User: The target is a NifB/NifX family molybdenum-iron cluster-binding protein.

Target sequence: MAEAVKAAIAFDNFDKPFVRFGKMDHVRVYEIEPDEIIEKELLDIPDASLFKTTEGNGCPGKNEPFLNEVAALLTGCKFLIVGETGGQPGRVLLRYGINVLEQQGEVAEVLGRLQAYLEKSK

Starting binder: ISPETRKAVREKFKELVESAEEDGEPGVSQMDVDQLDIQFIMDNPELSKEEAKEVSELLQKLWAEYLAN

This is the structural model for those sequences.
């Protein structure tokens, strides 16, 4: 029975959390249990410019090949938490079972909110 | 849930519908509503388990009414 939930938090290249989806440089993945939260890994996000697109104006949030790669990197995560996102990243990642959430604040505070949400949803 | 929470849920659903129209989407999907549900509860951590269930039920009711029109 799977009780552990993985959530990724987006950081920019200055290690500032809860950045806009298009500004994320890396993510930190946390495993969330009722009694503890454990940081499991850090994943570097590839530069969106490496993914060709003929649509959008260079915005990473509208670069579907990039979005698919981000989703593949986050395999096993149920959540990706950013500060702000456009609609397309949410739709693309949801196809992979990943809910993109918008939150602000301290990492520990936001992870606590998610932990509480998971307890409420049981 | 309080009348204030009920009003907030209705306002968020209205915003979801308006956003879908601005984006040219054919309408609000079940996935959109499920995402709003999670987001609302995350934004309102003081809600009890019972209150969160009531929020979820209200959102499904609003979506059903939306589809009927």
């Amino acid at each position: 029975m799977a009780e552990a939930v993985k959530a990724a938090i987006a950081f920019d290249n200055f290690d500032k959390p809860f950045v806009r989806f298009g500004k994320m440089d890396h993510v930190r993945v946390y495993e969330i249990e009722p009694d503890e939260i454990i940081e499991k890994e850090l994943l570097d996000i590839p530069d969106a410019s490496l993914f060709k697109t003929t649509e959008g104006n260079g915005c990473p949030g509208k670069n579907e090949p990039f979005l698919n790669e981000v989703a593949a990197l986050l395999t096993g995560c149920k959540f990706l938490i950013v500060g702000e996102t456009g609609g397309q990243p949410g739709r693309v990642l949801l196809r992979y079972g990943i809910n993109v959430l918008e939150q602000q604040g301290e990492v520990a505070e936001v992870l606590g909110r998610l932990q509480a949400y998971l307890e409420k949803s049981k | 849930i309080s009348p204030e929470t009920r009003k907030a849920v209705r306002e968020k659903f209205k915003e979801l519908v308006e956003s879908a129209e601005e984006d040219g989407e054919p309408g609000v999907s079940q996935m959109d509503v499920d995402q709003l549900d999670i987001q609302f509860i995350m934004d309102n951590p003081e809600l009890s388990k019972e209150e969160a269930k009531e929020v979820s039920e209200l959102l499904q009711k609003l979506w059903a009414e939306y589809l009927a029109n």

Advisor: All structures and outcomes here are computed, with each verdict reflecting a predicted interface score rather than a measured affinity.

User: How does the mutant with binder edits Q35→Y and D43→E fare?

Advisor: It is predicted to be neutral, so the starting design remains the incumbent. In binder helix 2, Y35 trades a hydrogen bond to the target's V100 backbone for one to E102 and contact with L101. E43 loses the bond to target Q103. Gains and losses may cancel.

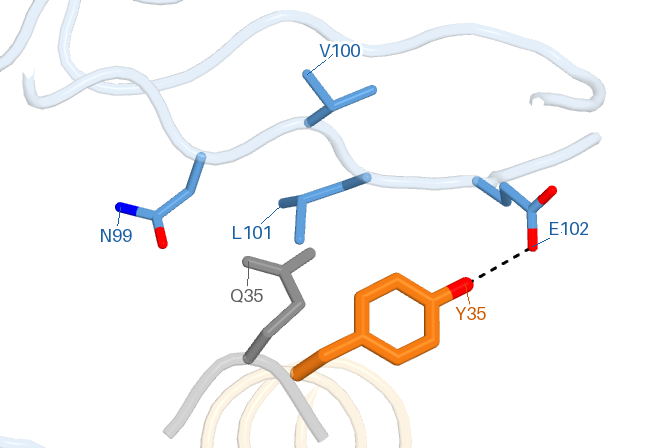
Q35→Y beside target V100, L101 and E102, with the old side chain gray, the new orange and target residues blue. Here and below, any dashes link polar atoms that lie close in one sampled model; the discussion ignores those that don't recur across predictions.

User: What about Q39→S and P45→D?

Advisor: The score is essentially unchanged, and the incumbent stays. In helix 2, S39 loses the hydrogen bond to the target's E102 backbone. Loop residue D45 leaves target R113, which gains a possibly compensating salt bridge with binder D43.

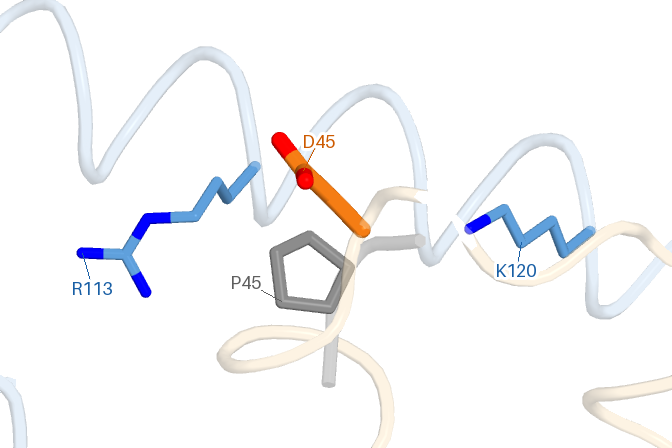
P45→D near target R113 and K120.

User: And E25→V, D43→Y and E46→Y?

Advisor: This mutant is disfavored by the calculation. Y43 gives up the hydrogen bond to target Q103, and binder P45 loses contact with target R113. Neither edited loop position, 25 or 46, holds a steady contact.

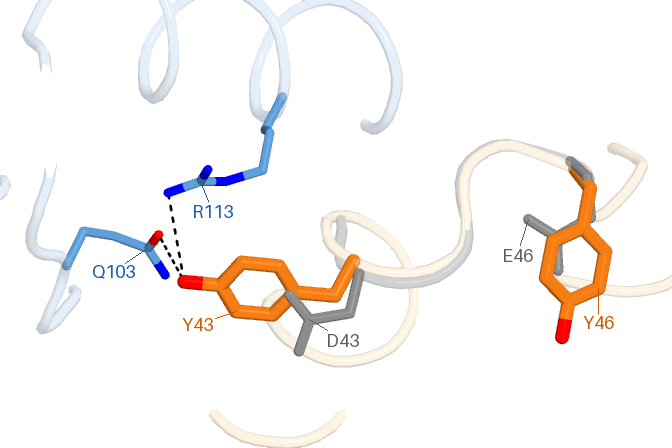
D43→Y and E46→Y with target Q103 and R113, the old binder overlaid on the new pose.

User: How do I38→L, M42→F and A52→R compare?

Advisor: They are inferior by the score. L38 and F42 in helix 2 retain their target partners, and R52 in helix 3 adds contact with target Y117 and K120. Binder P45 again loses target R113, but the contacts offer no clear explanation.

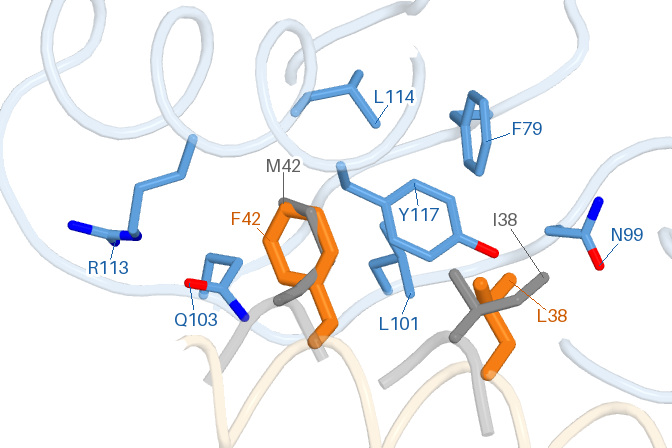
M42→F and I38→L among target F79, L101, L114 and Y117.

User: What follows from Q35→M, Q39→N and L47→Y?

Advisor: The combination is computed to be unfavorable. Both glutamines' hydrogen bonds to the target backbone, at V100 and E102, disappear. Methionine lacks their amide, and the shorter N39 bonds to target Q103 instead. Loop residue Y47 keeps its backbone bond to target K120.

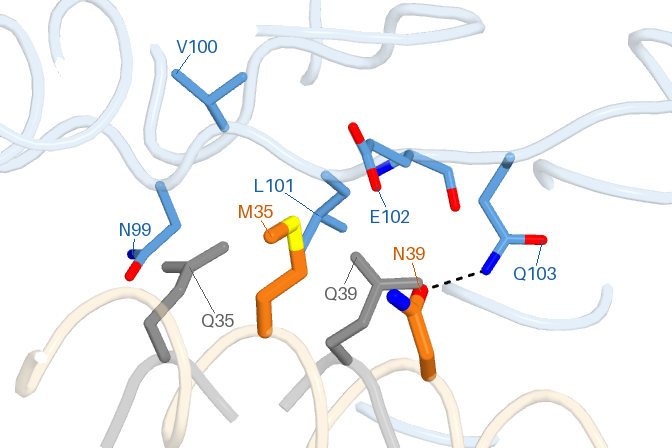
Q35→M and Q39→N along target N99 through Q103.

User: What about M42→Y and K49→D?

Advisor: They are predicted to be strongly deleterious, and no reliable binding arrangement emerges. In the incumbent, M42 nestles among target L101, Q103, R113, L114 and Y117, while K49 in helix 3 meets target K120 and K122. A rigid tyrosine may fit poorly, though either edit could be responsible.

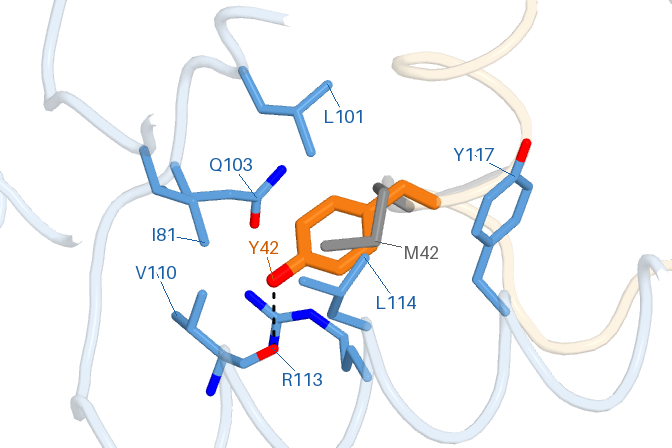
M42→Y amid target L101, Q103, R113, L114 and Y117.

User: And G27→K, D32→E and Q35→T?

Advisor: This mutant is superior by the score and becomes the incumbent. In helix 2, E32 forms a salt bridge with target R91 that D32 lacks, plausibly through its longer reach. T35 switches its hydrogen bond from the target's V100 backbone to N99. Loop residue K27 has no lasting contact.

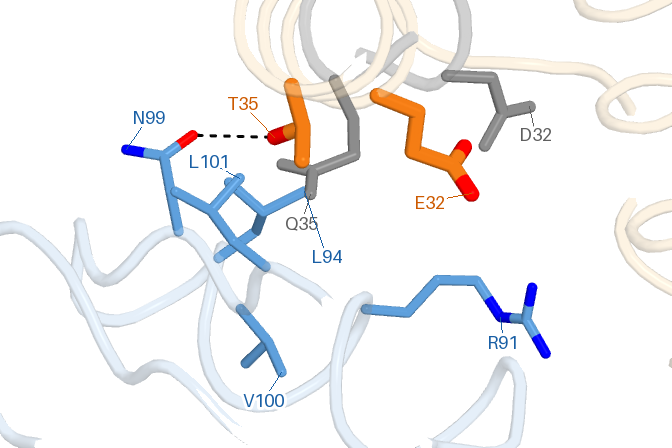
Q35→T and D32→E near target R91, N99 and V100.

User: How do Q39→R, L47→S and K49→R fare?

Advisor: They are heavily disfavored by the calculation. R39 loses the bond to the target's E102 backbone, and binder I38 loses target F79. New hydrogen bonds from S47 and R49 around target K120 apparently cannot compensate.

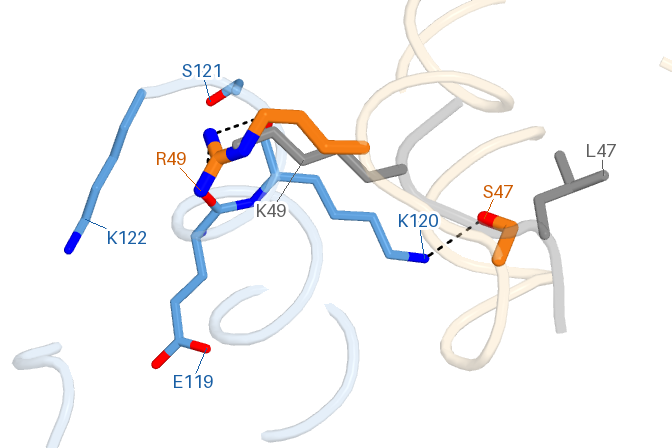
K49→R and L47→S beside target E119 through K122.

User: What if L47→S comes with E32→K?

Advisor: That pair is predicted to be deleterious. K32 replaces a salt bridge with a positive charge beside target R91, and binder D23 also loses its bridge to that arginine. Repulsion is a likely cause, since S47 keeps its backbone bond to target K120.

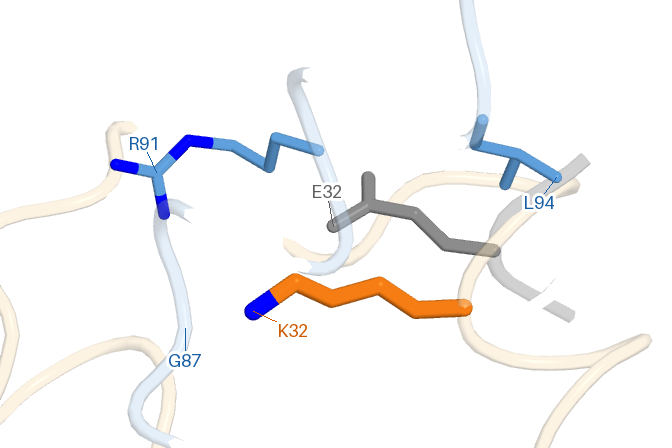
E32→K near target G87, R91 and L94.

User: What about M31→Q, Q39→D and L47→E?

Advisor: The mutant is inferior by the score, which the contacts do not explain. Q31 in helix 2 still touches target L94, D39 keeps the bond to target E102 while adding one to Q103, and E47 preserves the backbone link to target K120.

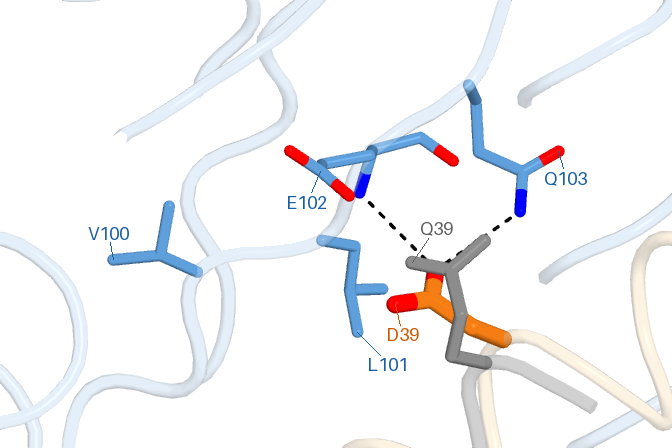
Q39→D alongside target V100 through Q103.

User: And E11→Q with D37→N?

Advisor: The calculation favors this mutant, making it the incumbent. Neither position 11 in helix 1 nor 37 in helix 2 steadily touches the target, before or after. Both edits remove negative charge, but no direct contact accounts for the gain.

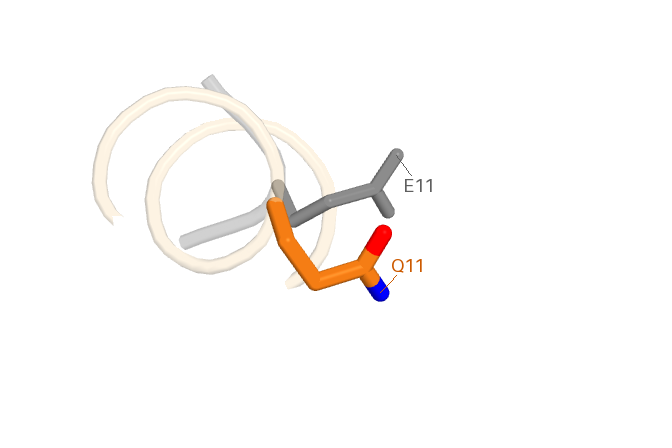
E11→Q, with no target residue near enough to show.

User: How do D23→F, E32→K and L47→D compare?

Advisor: They are computed to be highly unfavorable. Replacing D23 in helix 1 and E32 removes both their salt bridges to target R91, while D47 retains the backbone bond to target K120. The lost charge pairing probably matters most.

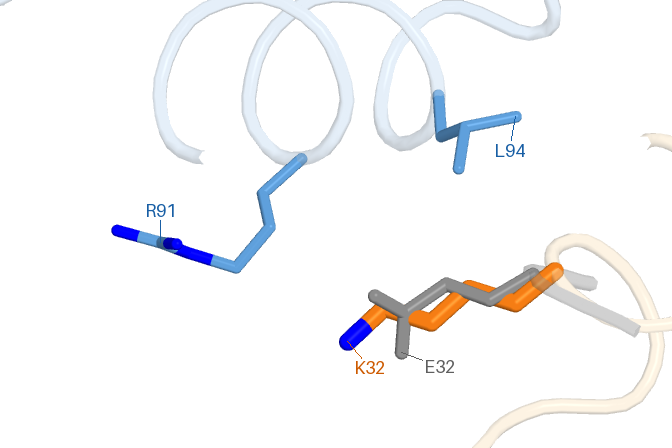
E32→K beside target R91 and L94.

User: What about E25→R, E32→R and L47→I?

Advisor: This mutant is disfavored by the calculation. The incumbent's D23, E25 and E32 all pair with target R91. Those bridges vanish, and R25 brings a like charge close, again suggesting repulsion. I47 keeps the backbone bond.

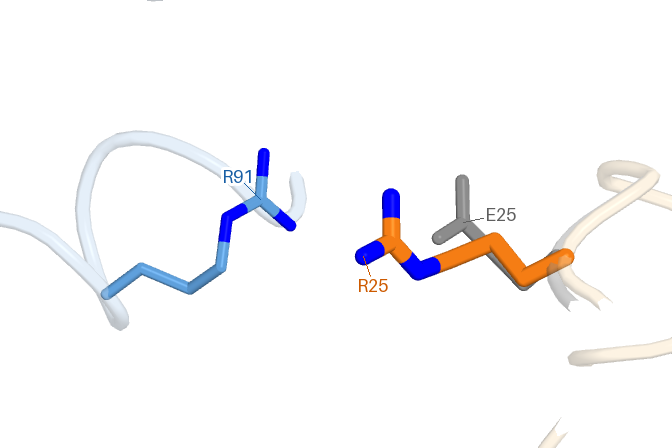
E25→R near target R91, the old binder overlaid on the new pose.

User: And M31→A, I41→V and P45→N?

Advisor: Together they are predicted to be beneficial and join the incumbent. The smaller A31 and V41 in helix 2 still meet target L94 and Y117, respectively, and N45 preserves proline's contacts. Binder M42 gains a backbone hydrogen bond to target R113, perhaps reflecting a closer fit.

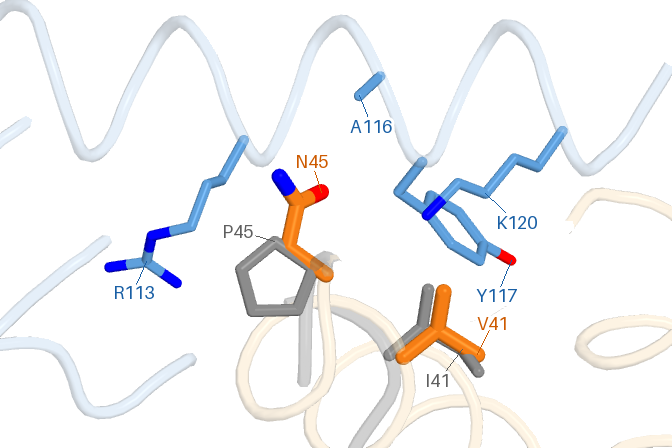
P45→N and I41→V near target R113, Y117 and K120.

User: How do E25→V, Q30→E and I38→V fare?

Advisor: They are computed to be favorable, giving a new incumbent. V25 rests against target R91 without the salt bridge, V38 retains target F79, L101 and Y117, and E30 in helix 2 makes no steady contact. Binder E32 now also reaches target L94. A smaller residue at 38 may help the helix settle, though its effect is not isolated.

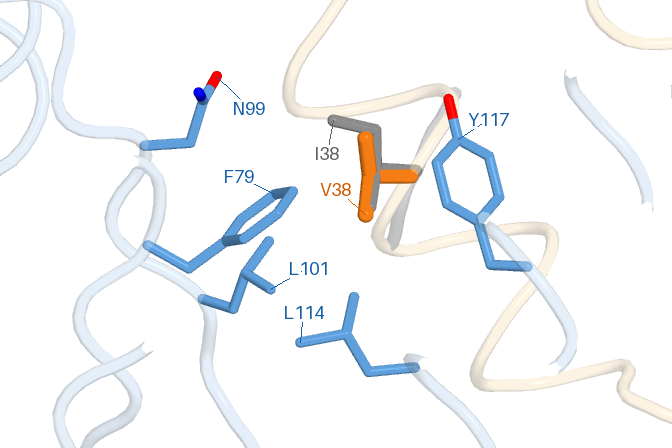
I38→V among target F79, L101 and Y117.

User: What about Q39→R and M42→S?

Advisor: This mutant is far inferior by the score, and its placement on the target is uncertain. Serine is probably too small to replace M42 against target Q103, R113 and L114, and arginine may not reproduce Q39's bond to the target's E102 backbone.

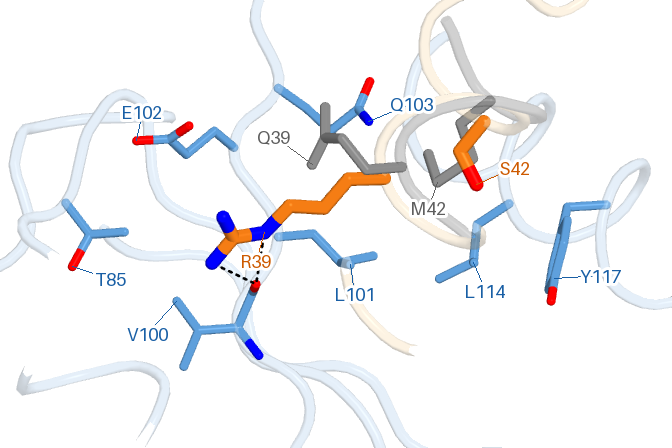
M42→S and Q39→R near target E102, Q103, L114 and Y117.

User: And N45→P, Q60→M and K61→A?

Advisor: They are predicted to be deleterious, without an evident cause in the contacts. P45 meets target R113 and K120 as N45 does, while positions 60 and 61 in helix 3 stay off the interface.

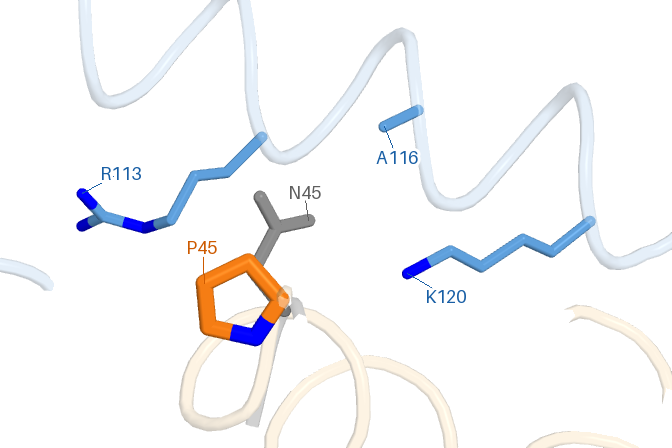
N45→P beside target R113, A116 and K120.

User: What if N45→P comes with T35→I and V38→I?

Advisor: The calculation disfavors this mutant. I35 touches target L94 and N99 but lacks threonine's hydroxyl, losing the hydrogen bond to N99. Binder E32 loses target L94, while I38 and P45 keep their positions' partners. The lost bond, added bulk or a stiffer loop could each contribute.

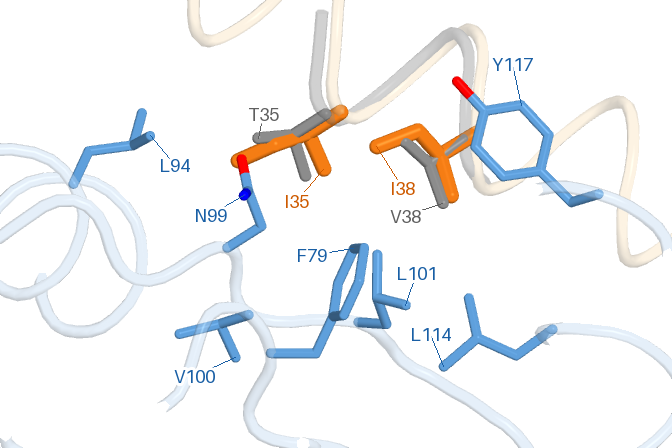
V38→I and T35→I near target F79, L94, N99 and L101.

User: Which design is best overall?

Advisor: The incumbent carrying E11→Q, E25→V, G27→K, Q30→E, M31→A, D32→E, Q35→T, D37→N, I38→V, I41→V and P45→N is far superior to the start by the score, with a confidently predicted interface.

Its sequence: ISPETRKAVRQKFKELVESAEEDGVPKVSEAEVDTLNVQFVMDNNELSKEEAKEVSELLQKLWAEYLAN

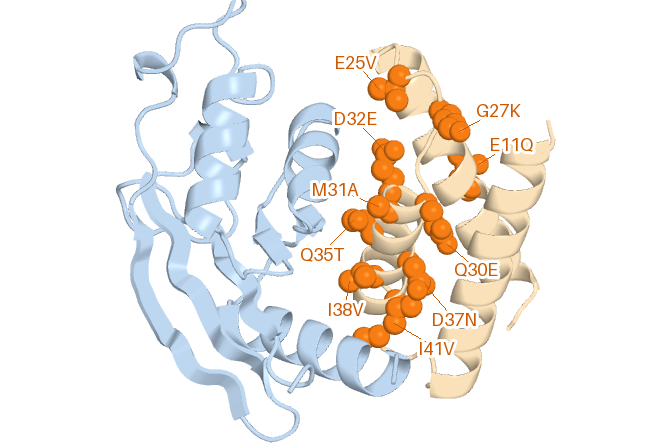
The final complex, with the target pale blue, the binder pale orange and side chains differing from the start as orange spheres.

User: What does this target want from a binder?

Advisor: The predictions favor a compact hydrophobic face on helix 2: A31 against target L94, V38 against target F79, L101 and Y117, V41 against that same tyrosine, and flexible M42 among target Q103, R113 and L114. Alongside, binder T35, Q39 and D43 supply hydrogen bonds to the target strand at N99, E102 and Q103.

They also favor acidic D23 and E32 around target R91, while binder position 25 can do without an acid. Binder N45 and L47 hold target K120 through their backbones, with K49 lying against it.

Mutants with positive charge at binder position 32, arginine at 39, or an aromatic residue or serine at 42 are all disfavored. Because the edits come in groups, these preferences remain inferences.